Substitutions in an antibody against a Corynebacterium YbjN domain-containing protein

The target was a YbjN domain-containing protein from Corynebacterium: MTSNTPTPYEPQRAVAILDENGIRSELRGDNLLVGFTDLVVQFTVASDQLTATGVWRGTLPISASAQLLSACTTFNETQVFPTMSFERQGDTLSVFLRRGTDVTYGLSYNQLGAWLISTLEQCGNAAHWLAQIFPDSVDWDDEPAS

The starting antibody Fv, with heavy (H:) and light (L:) chains each numbered sequentially, was: VH: EVQLVESGGGLIQPGGSLRLSCVVSGFTFSLIDLSWIRQAPGKGLEWVSVIDTGYKAYYADSVKGRFTISRDSSQNTLYLQMNSLRAEDTAVYYCARLGYPKFAWGQGTLVTVSS VL: DIQMTQSPSPLSASVGDRVTITCQASQDISSYLNWYQQKPGKAPKLLIHDATKLQAGVPSRFSGSGSGTDFTFTISSLQPEDIATYYCQQEYTKRSTFGGGTKVEIK

Here is the predicted structure of the unmutated complex.
């Protein structure tokens, strides 16, 4: 297909673009995962919406909820995407990064590529920013590569 | 087209310092890990250092404390600052992307440490 | 660090011979092992990734097998242009260590 023709979204199209850009990914069924040391981003499709969900590896204690709320508010006010939020996960708070796009009528190769790469870059920038403001949350030993 | 181009090699005395540079194209620079690999004359490949997308750096024990890897995404450039150089650091230094799906190596830059 | 032990080194063989090089990791690295070919004065060239997967444009006489700790690289029929040093490299950790290399020479 030409780069100008909208085509139905399929995860294999995203894998091809990520491969061309040197970005490792793993396809588990219809769920596409992209892993970094400090962030995992999952791409899923539901109801004609392609959604990126980034999970920041760092966690915060429940007592930091006010500081984390302030950080999320600041990020969301100054960045168009992704949207930053947090959720309680047992005894800790976890940070999420989300961006969606409508795929009802498909995406061209260039549209899908631009969306994937910009989403991953901004999620990475967000993770880096979080590590700067919450340095105690990122003091880990490395995990085996996946 | 993928290109990794090293520079900054040369002749230096023991105890001296050099900074190597690697200009990278054909990747989304901010989303890949980047490595330095060296090869002493007539010897095998030795991993030296890697820096990940989160700016976390890892070093071989032989260079830890003396070498510093860094990256500048605005310049698409990887650096290796080499301090307290020793004769055993004499090697061709390669800039590399050492991971699926897209492997790449530069041409190498020679560092010679001798008095 | 994960130590990669490569054998034999060196290796002499005749054109047409089957050549086998082994690589042993000091711990389980699943299938995260790559094979490189390096000719004098050149940067290494990737031949095989993920233990068994041949890179595009690499001749089919090259193959790889194994998982866990024991890996094998095979040239089914050695050609004159295959004179080179071959390296294994683990990709299991960010600290990507290499085997010591196997220099393949024609008798």
């Amino acid at each position: 297909m030409t780069s100008n023709t909208p085509t139905p979204y399929e995860p294999q199209r995203a894998v091809a673009i990520l491969d061309e850009n040197g970005i490792r990914s793993e396809l588990r069924g219809d769920n596409l995962l992209v892993g970094f040391t400090d962030l995992v981003v999952q791409f899923t499709v539901a109801s004609d919406q392609l959604t990126a969900t980034g999970v920041w590896r760092g966690t915060l204690p429940i007592s930091a909820s006010a500081q984390l709320l302030s950080a999320c508010t600041t990020f969301n006010e100054t960045q168009v995407f992704p949207t930053m939020s947090f959720e309680r996960q047992g005894d800790t708070l976890s940070v999420f990064l989300r961006r969606g796009t409508d795929v009802t009528y498909g995406l061209s190769y260039n549209q899908l590529g631009a969306w994937l790469i910009s989403t991953l870059e901004q999620c990475g920038n967000a993770a880096h920013w979080l590590a700067q403001i919450f340095p105690d949350s990122v003091d880990w030993d490395d995990e085996p590569a996946s | 087209e993928v290109q990794l181009v090293e520079s900054g090699g040369g002749l230096i005395q023991p105890g001296g310092s050099l900074r190597l540079s690697c200009v990278v194209s054909g990747f989304t620079f901010s989303l890949i890990d980047l490595s330095w690999i060296r090869q002493a004359p007539g010897k095998g490949l030795e991993w030296v250092s890697v820096i990940d997308t989160g700016y976390k750096a890892y070093y071989a024990d032989s260079v830890k404390g003396r070498f510093t890897i860094s990256r500048d995404s605005s310049q698409n450039t990887l650096y290796l600052q080499m301090n307290s150089l020793r004769a055993e650091d004499t090697a061709v230094y390669y800039c590399a992307r050492l991971g699926y799906p897209k492997f790449a190596w530069g041409q190498g830059t020679l560092v010679t440490v001798s008095s | 660090d994960i130590q990669m032990t490569q054998s034999p080194s060196p290796l002499s063989a005749s054109v047409g011979d089957r050549v086998t090089i082994t690589c042993q990791a000091s711990q389980d690295i699943s299938s995260y092992l790559n094979w490189y070919q390096q000719k004098p004065g050149k940067a290494p060239k990737l031949l095989i990734h993920d233990a068994t997967k041949l890179q595009a444009g690499v001749p089919s006489r090259f193959s790889g097998s194994g998982s866990g700790t024991d890996f094998t690289f095979t040239i089914s029929s050695l050609q004159p242009e295959d004179i080179a040093t071959y390296y294994c490299q683990q990709e299991y950790t960010k600290r990507s260590t290499f085997g010591g290399g196997t220099k393949v020479e024609i008798k």

All structures and effects described here came from computation, and none was measured by experiment.

The first candidate, H:G54A in CDR-H2, was predicted to strengthen binding greatly. H:Gly54 had only grazed target Asp38 and His128, whereas alanine packed against the target loop residues Thr37 and Asp38. Nearby H:Asp52 also gained packing against Thr37, although L:Lys94 lost its hydrogen bond to that residue. The added methyl group probably filled a small gap, and it may have steadied the loop, since alanine is less flexible than glycine. This candidate became the parent sequence.

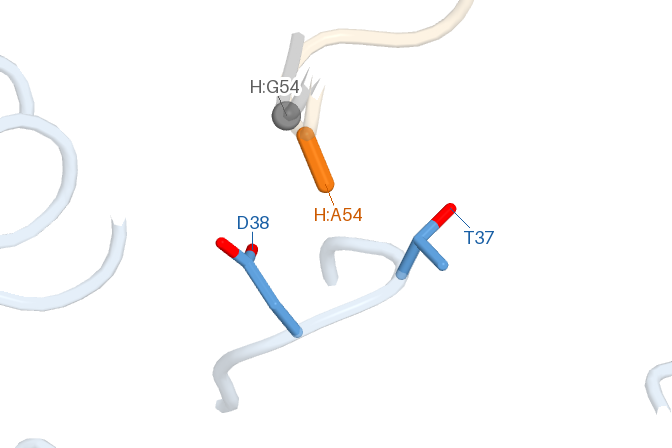
H:G54A beside target Thr37 and Asp38, with the old side chain in gray, the new one in orange and target residues in blue. Each close-up shows one of several predicted models, with close polar atoms joined by dashes; the description keeps to bonds found in a majority of the models.

The H:S30H/P101W variant's affinity was estimated to be far lower than that of the parent sequence. In CDR-H1, H:Ser30 had hydrogen-bonded to target Glu121, while H:Pro101 in CDR-H3 had rested against target Asp19, Gly22, Ile23 and Arg24. The variant could not be placed reliably on the target, so its contacts were unknown. Either larger ring might have crowded a close fit, and neither was kept.

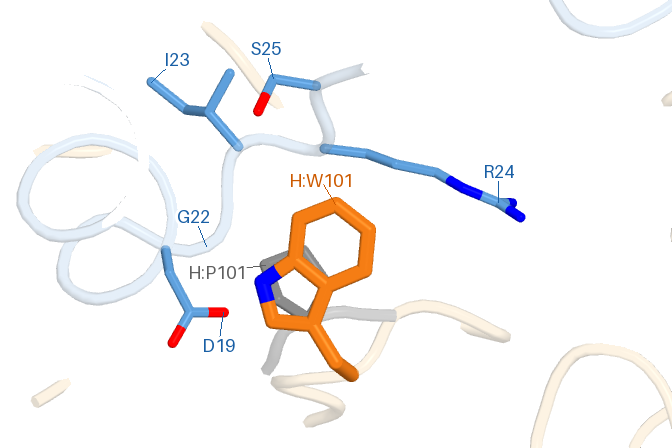
H:P101W with target Asp19, Gly22, Ile23, Arg24 and Ser25.

Bearing H:T28V/Y100R, the binder was predicted to bind more strongly. In CDR-H1, valine traded threonine's hydrogen bond to target Asn21 for packing against it, and stayed in contact with the target's helical Ile117 and Glu121. In CDR-H3, arginine lay against target Arg24 as tyrosine had, but brought positive charges close together. That is normally unfavorable, so the contacts offered no simple explanation for the gain. Both substitutions entered the parent sequence.

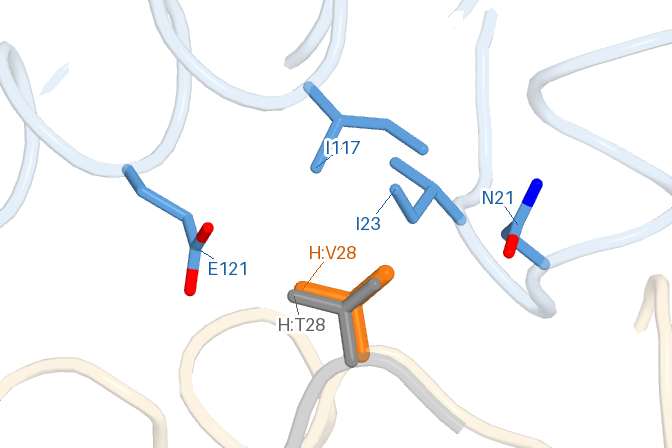
H:T28V with target Asn21, Ile23, Ile117 and Glu121.

In CDR-L3, L:Y92K/K94Y weakened predicted binding. L:Tyr92 had made no consistent contact, and lysine there only brushed target Ser146. Tyrosine at L:94 preserved the hydrogen bond to target Thr37 and added packing against Pro144, while L:Arg95 came to rest on target Glu143. These added contacts did not account for the decline, and the pair was dropped.

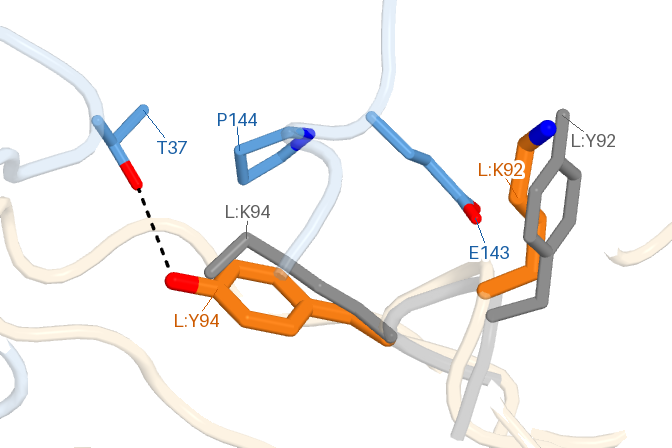
L:Y92K/K94Y with target Thr37, Glu143 and Pro144.

The estimated affinity of L:K94Y/S96R was also lower than that of the parent sequence, which stayed in place. L:Tyr94 again hydrogen-bonded to target Thr37, and L:Arg95 again met target Glu143. Neither serine nor arginine at L:96 engaged the target consistently. Suspicion fell on the tyrosine shared with the previous candidate, though neither pair isolated it.

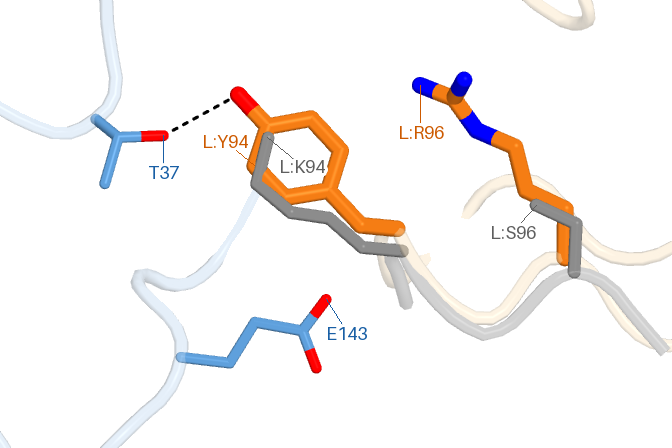
L:K94Y/S96R with target Thr37 and Glu143.

With H:G26I/R100Y, the binder was expected to bind less strongly. H:Gly26 in CDR-H1 had lightly touched target Glu20, and isoleucine found no lasting partner. The restored H:Tyr100 packed against target Arg24 and made a backbone hydrogen bond to it, while H:Phe27 gained contact with target Asn21. Arginine may have suited H:100 better despite its charge, or the loop may have needed glycine's flexibility at H:26. Neither substitution was carried forward.

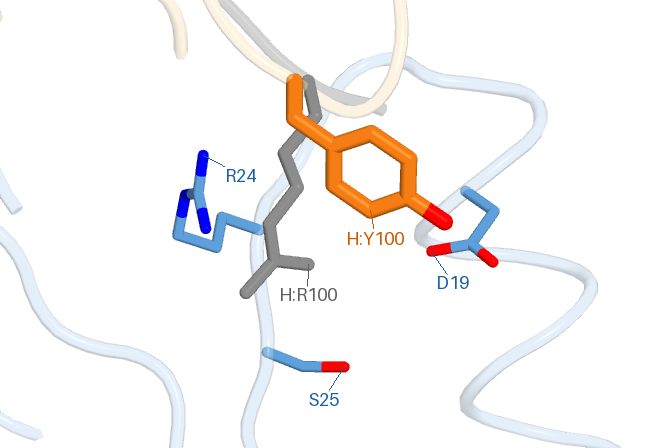
H:R100Y with target Asp19, Arg24 and Ser25.

The CDR-H1 pair H:S30P/L31I was computed to weaken binding severely. In the parent sequence, H:Ser30 hydrogen-bonded to target Glu121, and H:Leu31 sat in a largely hydrophobic patch formed by target Ile23, Phe36, Leu120 and Glu121. No trustworthy bound arrangement emerged for the variant, which was discarded. Proline lacks serine's hydroxyl and restricts the backbone, while isoleucine branches closer to the backbone than leucine, so either could have spoiled the fit.

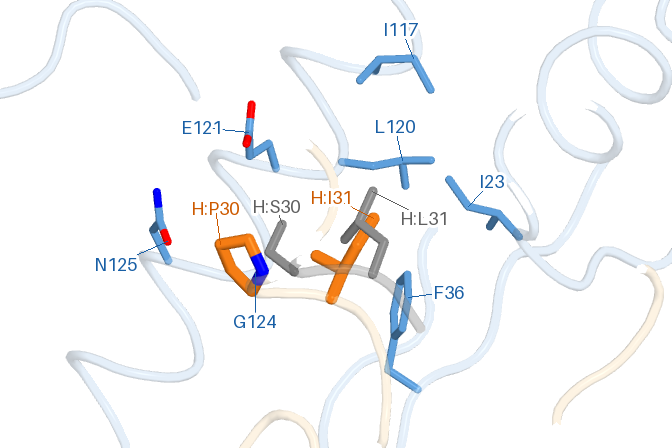
H:S30P/L31I with target residues including Ile23, Phe36, Leu120 and Glu121.

The H:P101A variant's affinity was estimated to fall below that of the parent sequence. The proline ring had lain against target Asp19, Gly22, Ile23 and Arg24, but alanine held no steady contact. The effect spread: H:Phe27 and H:Lys102 lost their packing against target Gly22, and H:Val28 against Asn21, although H:Leu31 picked up target Ile117. Proline probably both supplied a contact surface and helped position its neighbors, and it was retained.

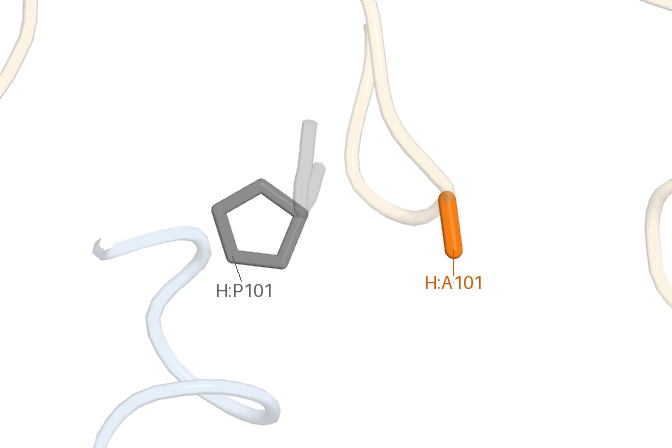
H:P101A, with the old binder laid onto the new pose and no target residue close enough to be drawn.

Carrying H:K56Y/L:Y92K, the binder was predicted to bind with about unchanged strength. In CDR-H2, H:Lys56 had formed a salt bridge with target Asp142 and a hydrogen bond to the backbone of Trp140. Tyrosine instead packed against target Thr37 and Trp140 and hydrogen-bonded to the backbone of Val138. L:92 made no regular contact before or after. This looked like an even trade of charge pairing for aromatic packing, and the parent sequence was unchanged.

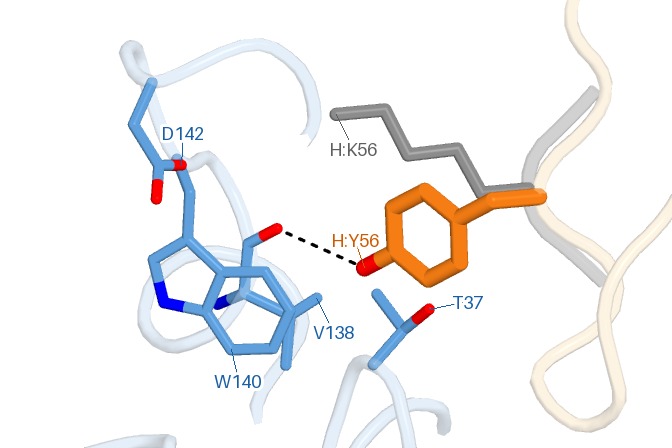
H:K56Y with target Thr37, Val138, Trp140 and Asp142.

Spanning CDR-H1 and CDR-H2, H:L31I/D52A sharply weakened modelled binding. It reshaped the side chain facing the hydrophobic patch around target Phe36 and removed the carboxylate of H:Asp52, a residue that had hydrogen-bonded to and packed against target Thr37. The resulting complex was too uncertain to read, and the pair was rejected. Isoleucine at H:31 had again accompanied a large loss, but its partner could also have been responsible.

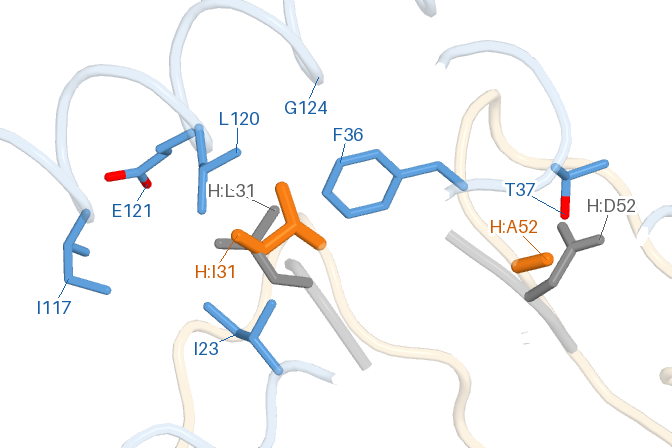
H:L31I/D52A with target residues including Ile23, Phe36, Thr37 and Leu120.

For L:K94Y alone, estimated affinity was lower than that of the parent sequence. Tyrosine maintained the hydrogen bond to target Thr37 and leaned on Pro144, so the contacts did not reveal the cause. Lysine's charge or flexibility may have been more suitable near the target's acidic tail. Lysine stayed, and the result suggested that this substitution could explain the earlier declines of both CDR-L3 pairs.

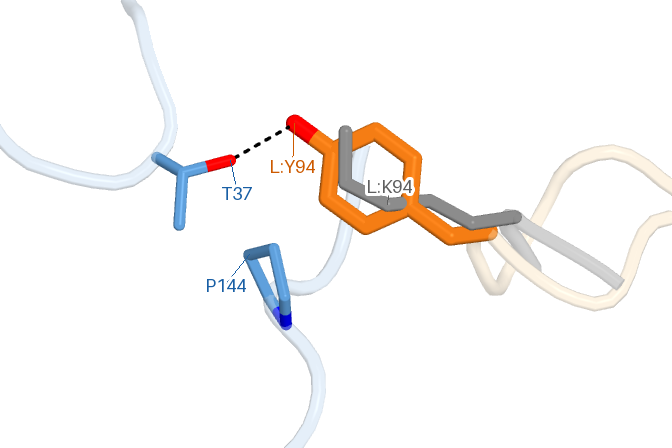
L:K94Y with target Thr37 and Pro144.

Bearing H:L31F, the binder was predicted to bind much less strongly. Phenylalanine touched the same target residues as leucine, namely Ile23, Phe36, Leu120 and Glu121, but neighboring H:Ser30 lost its hydrogen bond to Glu121. The larger ring may have fitted only by shifting the loop, which would mean that shape mattered here as well as hydrophobicity. Leucine remained in the parent sequence.

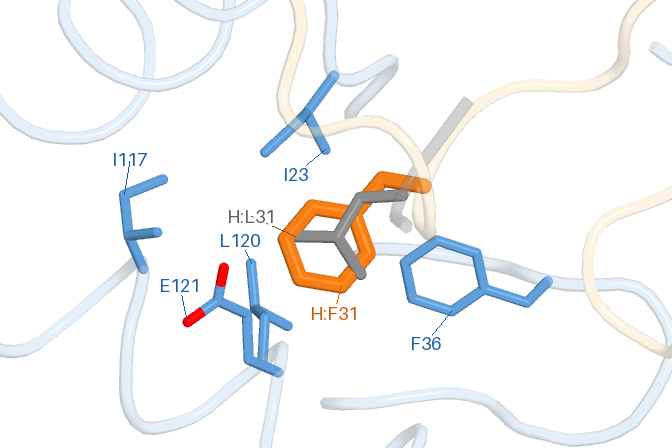
H:L31F with target Ile23, Phe36, Ile117, Leu120 and Glu121.

In CDR-H1, H:F27Y/V28T left predicted binding about as it was. Tyrosine lay against target Gly22 just as phenylalanine had, and H:Ile32 gained packing there too. The restored threonine lost valine's contact with target Ile117, kept Glu121, and hydrogen-bonded to Asn21 through both backbone and side chain. Polar contacts apparently made up for lost packing, and the pair was not adopted.

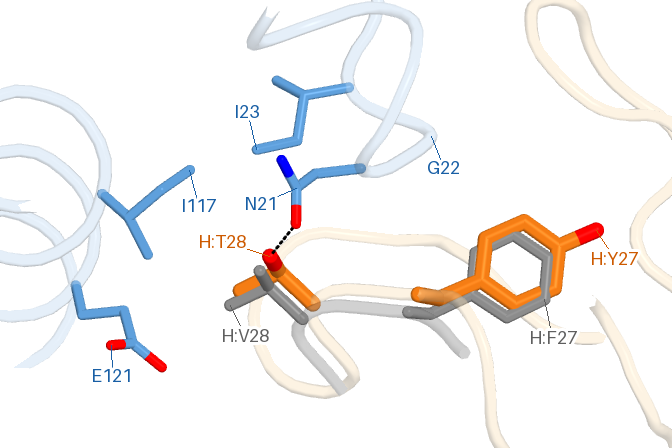
H:F27Y/V28T with target Asn21, Gly22, Ile23, Ile117 and Glu121.

The computed affinity of H:I32N/Y58V was far below that of the parent sequence. In CDR-H1, asparagine replaced a glancing contact with a hydrogen bond to the backbone of target Asn21. In CDR-H2, valine gave up tyrosine's hydrogen bond to target Asp142 and scarcely reached Glu143. Target Gly22 also lost its packing with H:Phe27 and its backbone hydrogen bond with H:Arg97, while H:Pro101 slipped off target Ile23. These losses probably outweighed the new bond, and both substitutions were set aside.

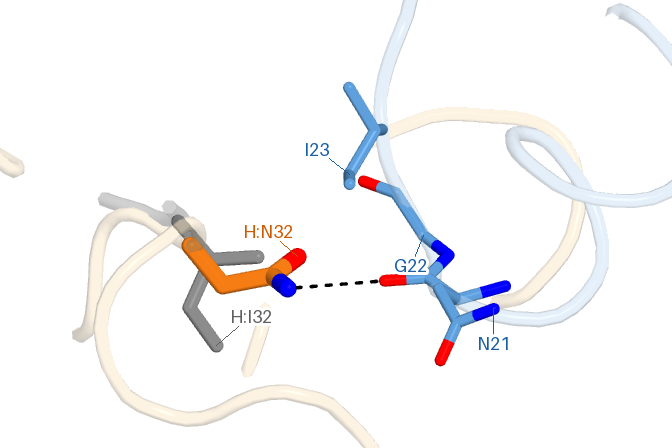
H:I32N with target Asn21, Gly22 and Ile23.

With H:K56Y/Y58R in CDR-H2, the binder was expected to bind more strongly. H:Tyr56 again packed against target Thr37 and Trp140 and bonded to the Val138 backbone. H:Arg58 exchanged tyrosine's hydrogen bond to target Asp142 for packing and a salt bridge with Glu143. Elsewhere, H:Val28 gained a backbone hydrogen bond with target Asn21, and L:Lys94 lost its bond to Thr37. Because H:K56Y had been neutral with a different partner, arginine plausibly helped by restoring charge pairing with the acidic tail, though it was never tested alone. This became the parent sequence.

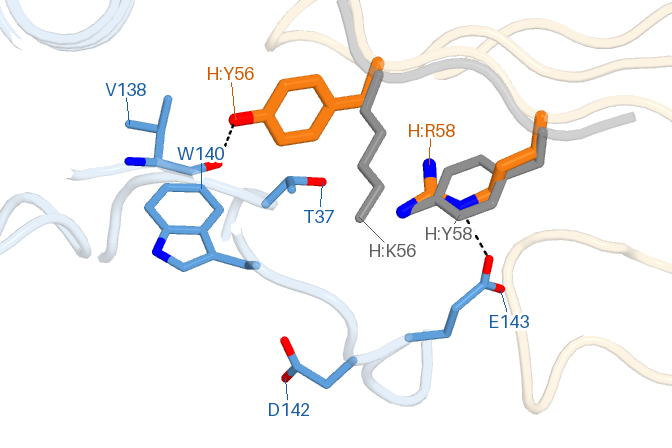
H:K56Y/Y58R with target Thr37, Val138, Trp140, Asp142 and Glu143.

Across CDR-H2 and CDR-H3, H:T53F/K102R was predicted to weaken binding greatly. Phenylalanine kept threonine's contact with target Phe36 and reached Gly124. Arginine preserved lysine's contacts with target Gly22 and the Glu20 backbone, adding packing against Asp19 and Glu20. However, H:Tyr56 took over the packing against target Asp38 from H:Ala54 and lost its bond to Val138. The bulky ring may have displaced CDR-H2, although a cost from arginine could not be excluded. Neither was kept.

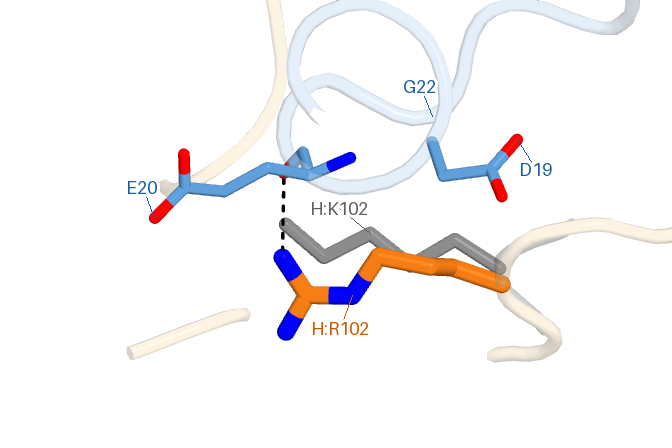
H:K102R with target Asp19, Glu20 and Gly22.

The best design overall carried H:T28V/G54A/K56Y/Y58R/Y100R and an unchanged light chain. Its interface was modelled with confidence, and its predicted binding was far better than that of the starting antibody.

Its sequence was: VH: EVQLVESGGGLIQPGGSLRLSCVVSGFVFSLIDLSWIRQAPGKGLEWVSVIDTAYYARYADSVKGRFTISRDSSQNTLYLQMNSLRAEDTAVYYCARLGRPKFAWGQGTLVTVSS VL: DIQMTQSPSPLSASVGDRVTITCQASQDISSYLNWYQQKPGKAPKLLIHDATKLQAGVPSRFSGSGSGTDFTFTISSLQPEDIATYYCQQEYTKRSTFGGGTKVEIK

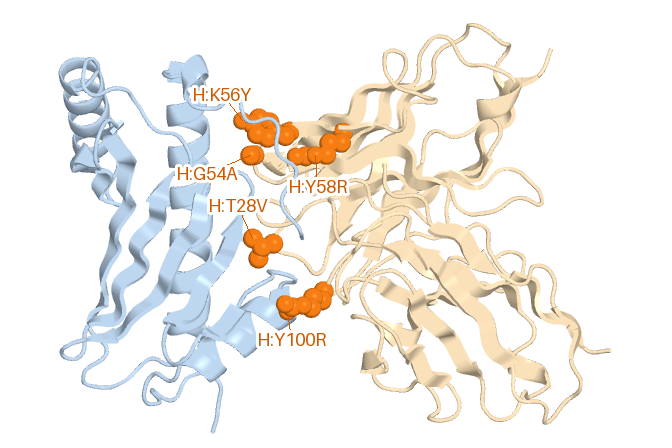
The whole final complex, with the target in pale blue, the binder in pale orange and side chains that differ from the start as orange spheres.

The predictions favored an interface carried mainly by the heavy chain. Facing the target's Phe36 patch and the helix bearing Glu121, they favored leucine at H:31 beside a small hydrogen-bonding serine at H:30. Along target Asp19 to Arg24, they favored proline at H:101, supported by backbone-directed hydrogen bonds from H:Arg97 and H:Lys102 and a salt bridge from L:Glu91 to Arg24. An aromatic ring at H:27 and valine or threonine at H:28 were accommodated, and the best design had arginine at H:100 for reasons the contacts left unclear.

Against target Thr37 and Asp38, the clearest predicted gain came from a small alanine at H:54, alongside the hydrogen-bonding H:Asp52. At the target's tail, the favored combination was tyrosine at H:56 against Trp140 and a positive arginine at H:58 against Glu143.

The predictions argued directly against phenylalanine at H:31, alanine at H:101 and tyrosine at L:94. Less certainly, since these came in pairs, they disfavored added bulk at H:30, H:53 and H:101, isoleucine at H:31, and the removal of polar groups at H:30, H:52 and H:58. Extra contacts were no guarantee of improvement, especially when they came at the expense of a neighbor's fit.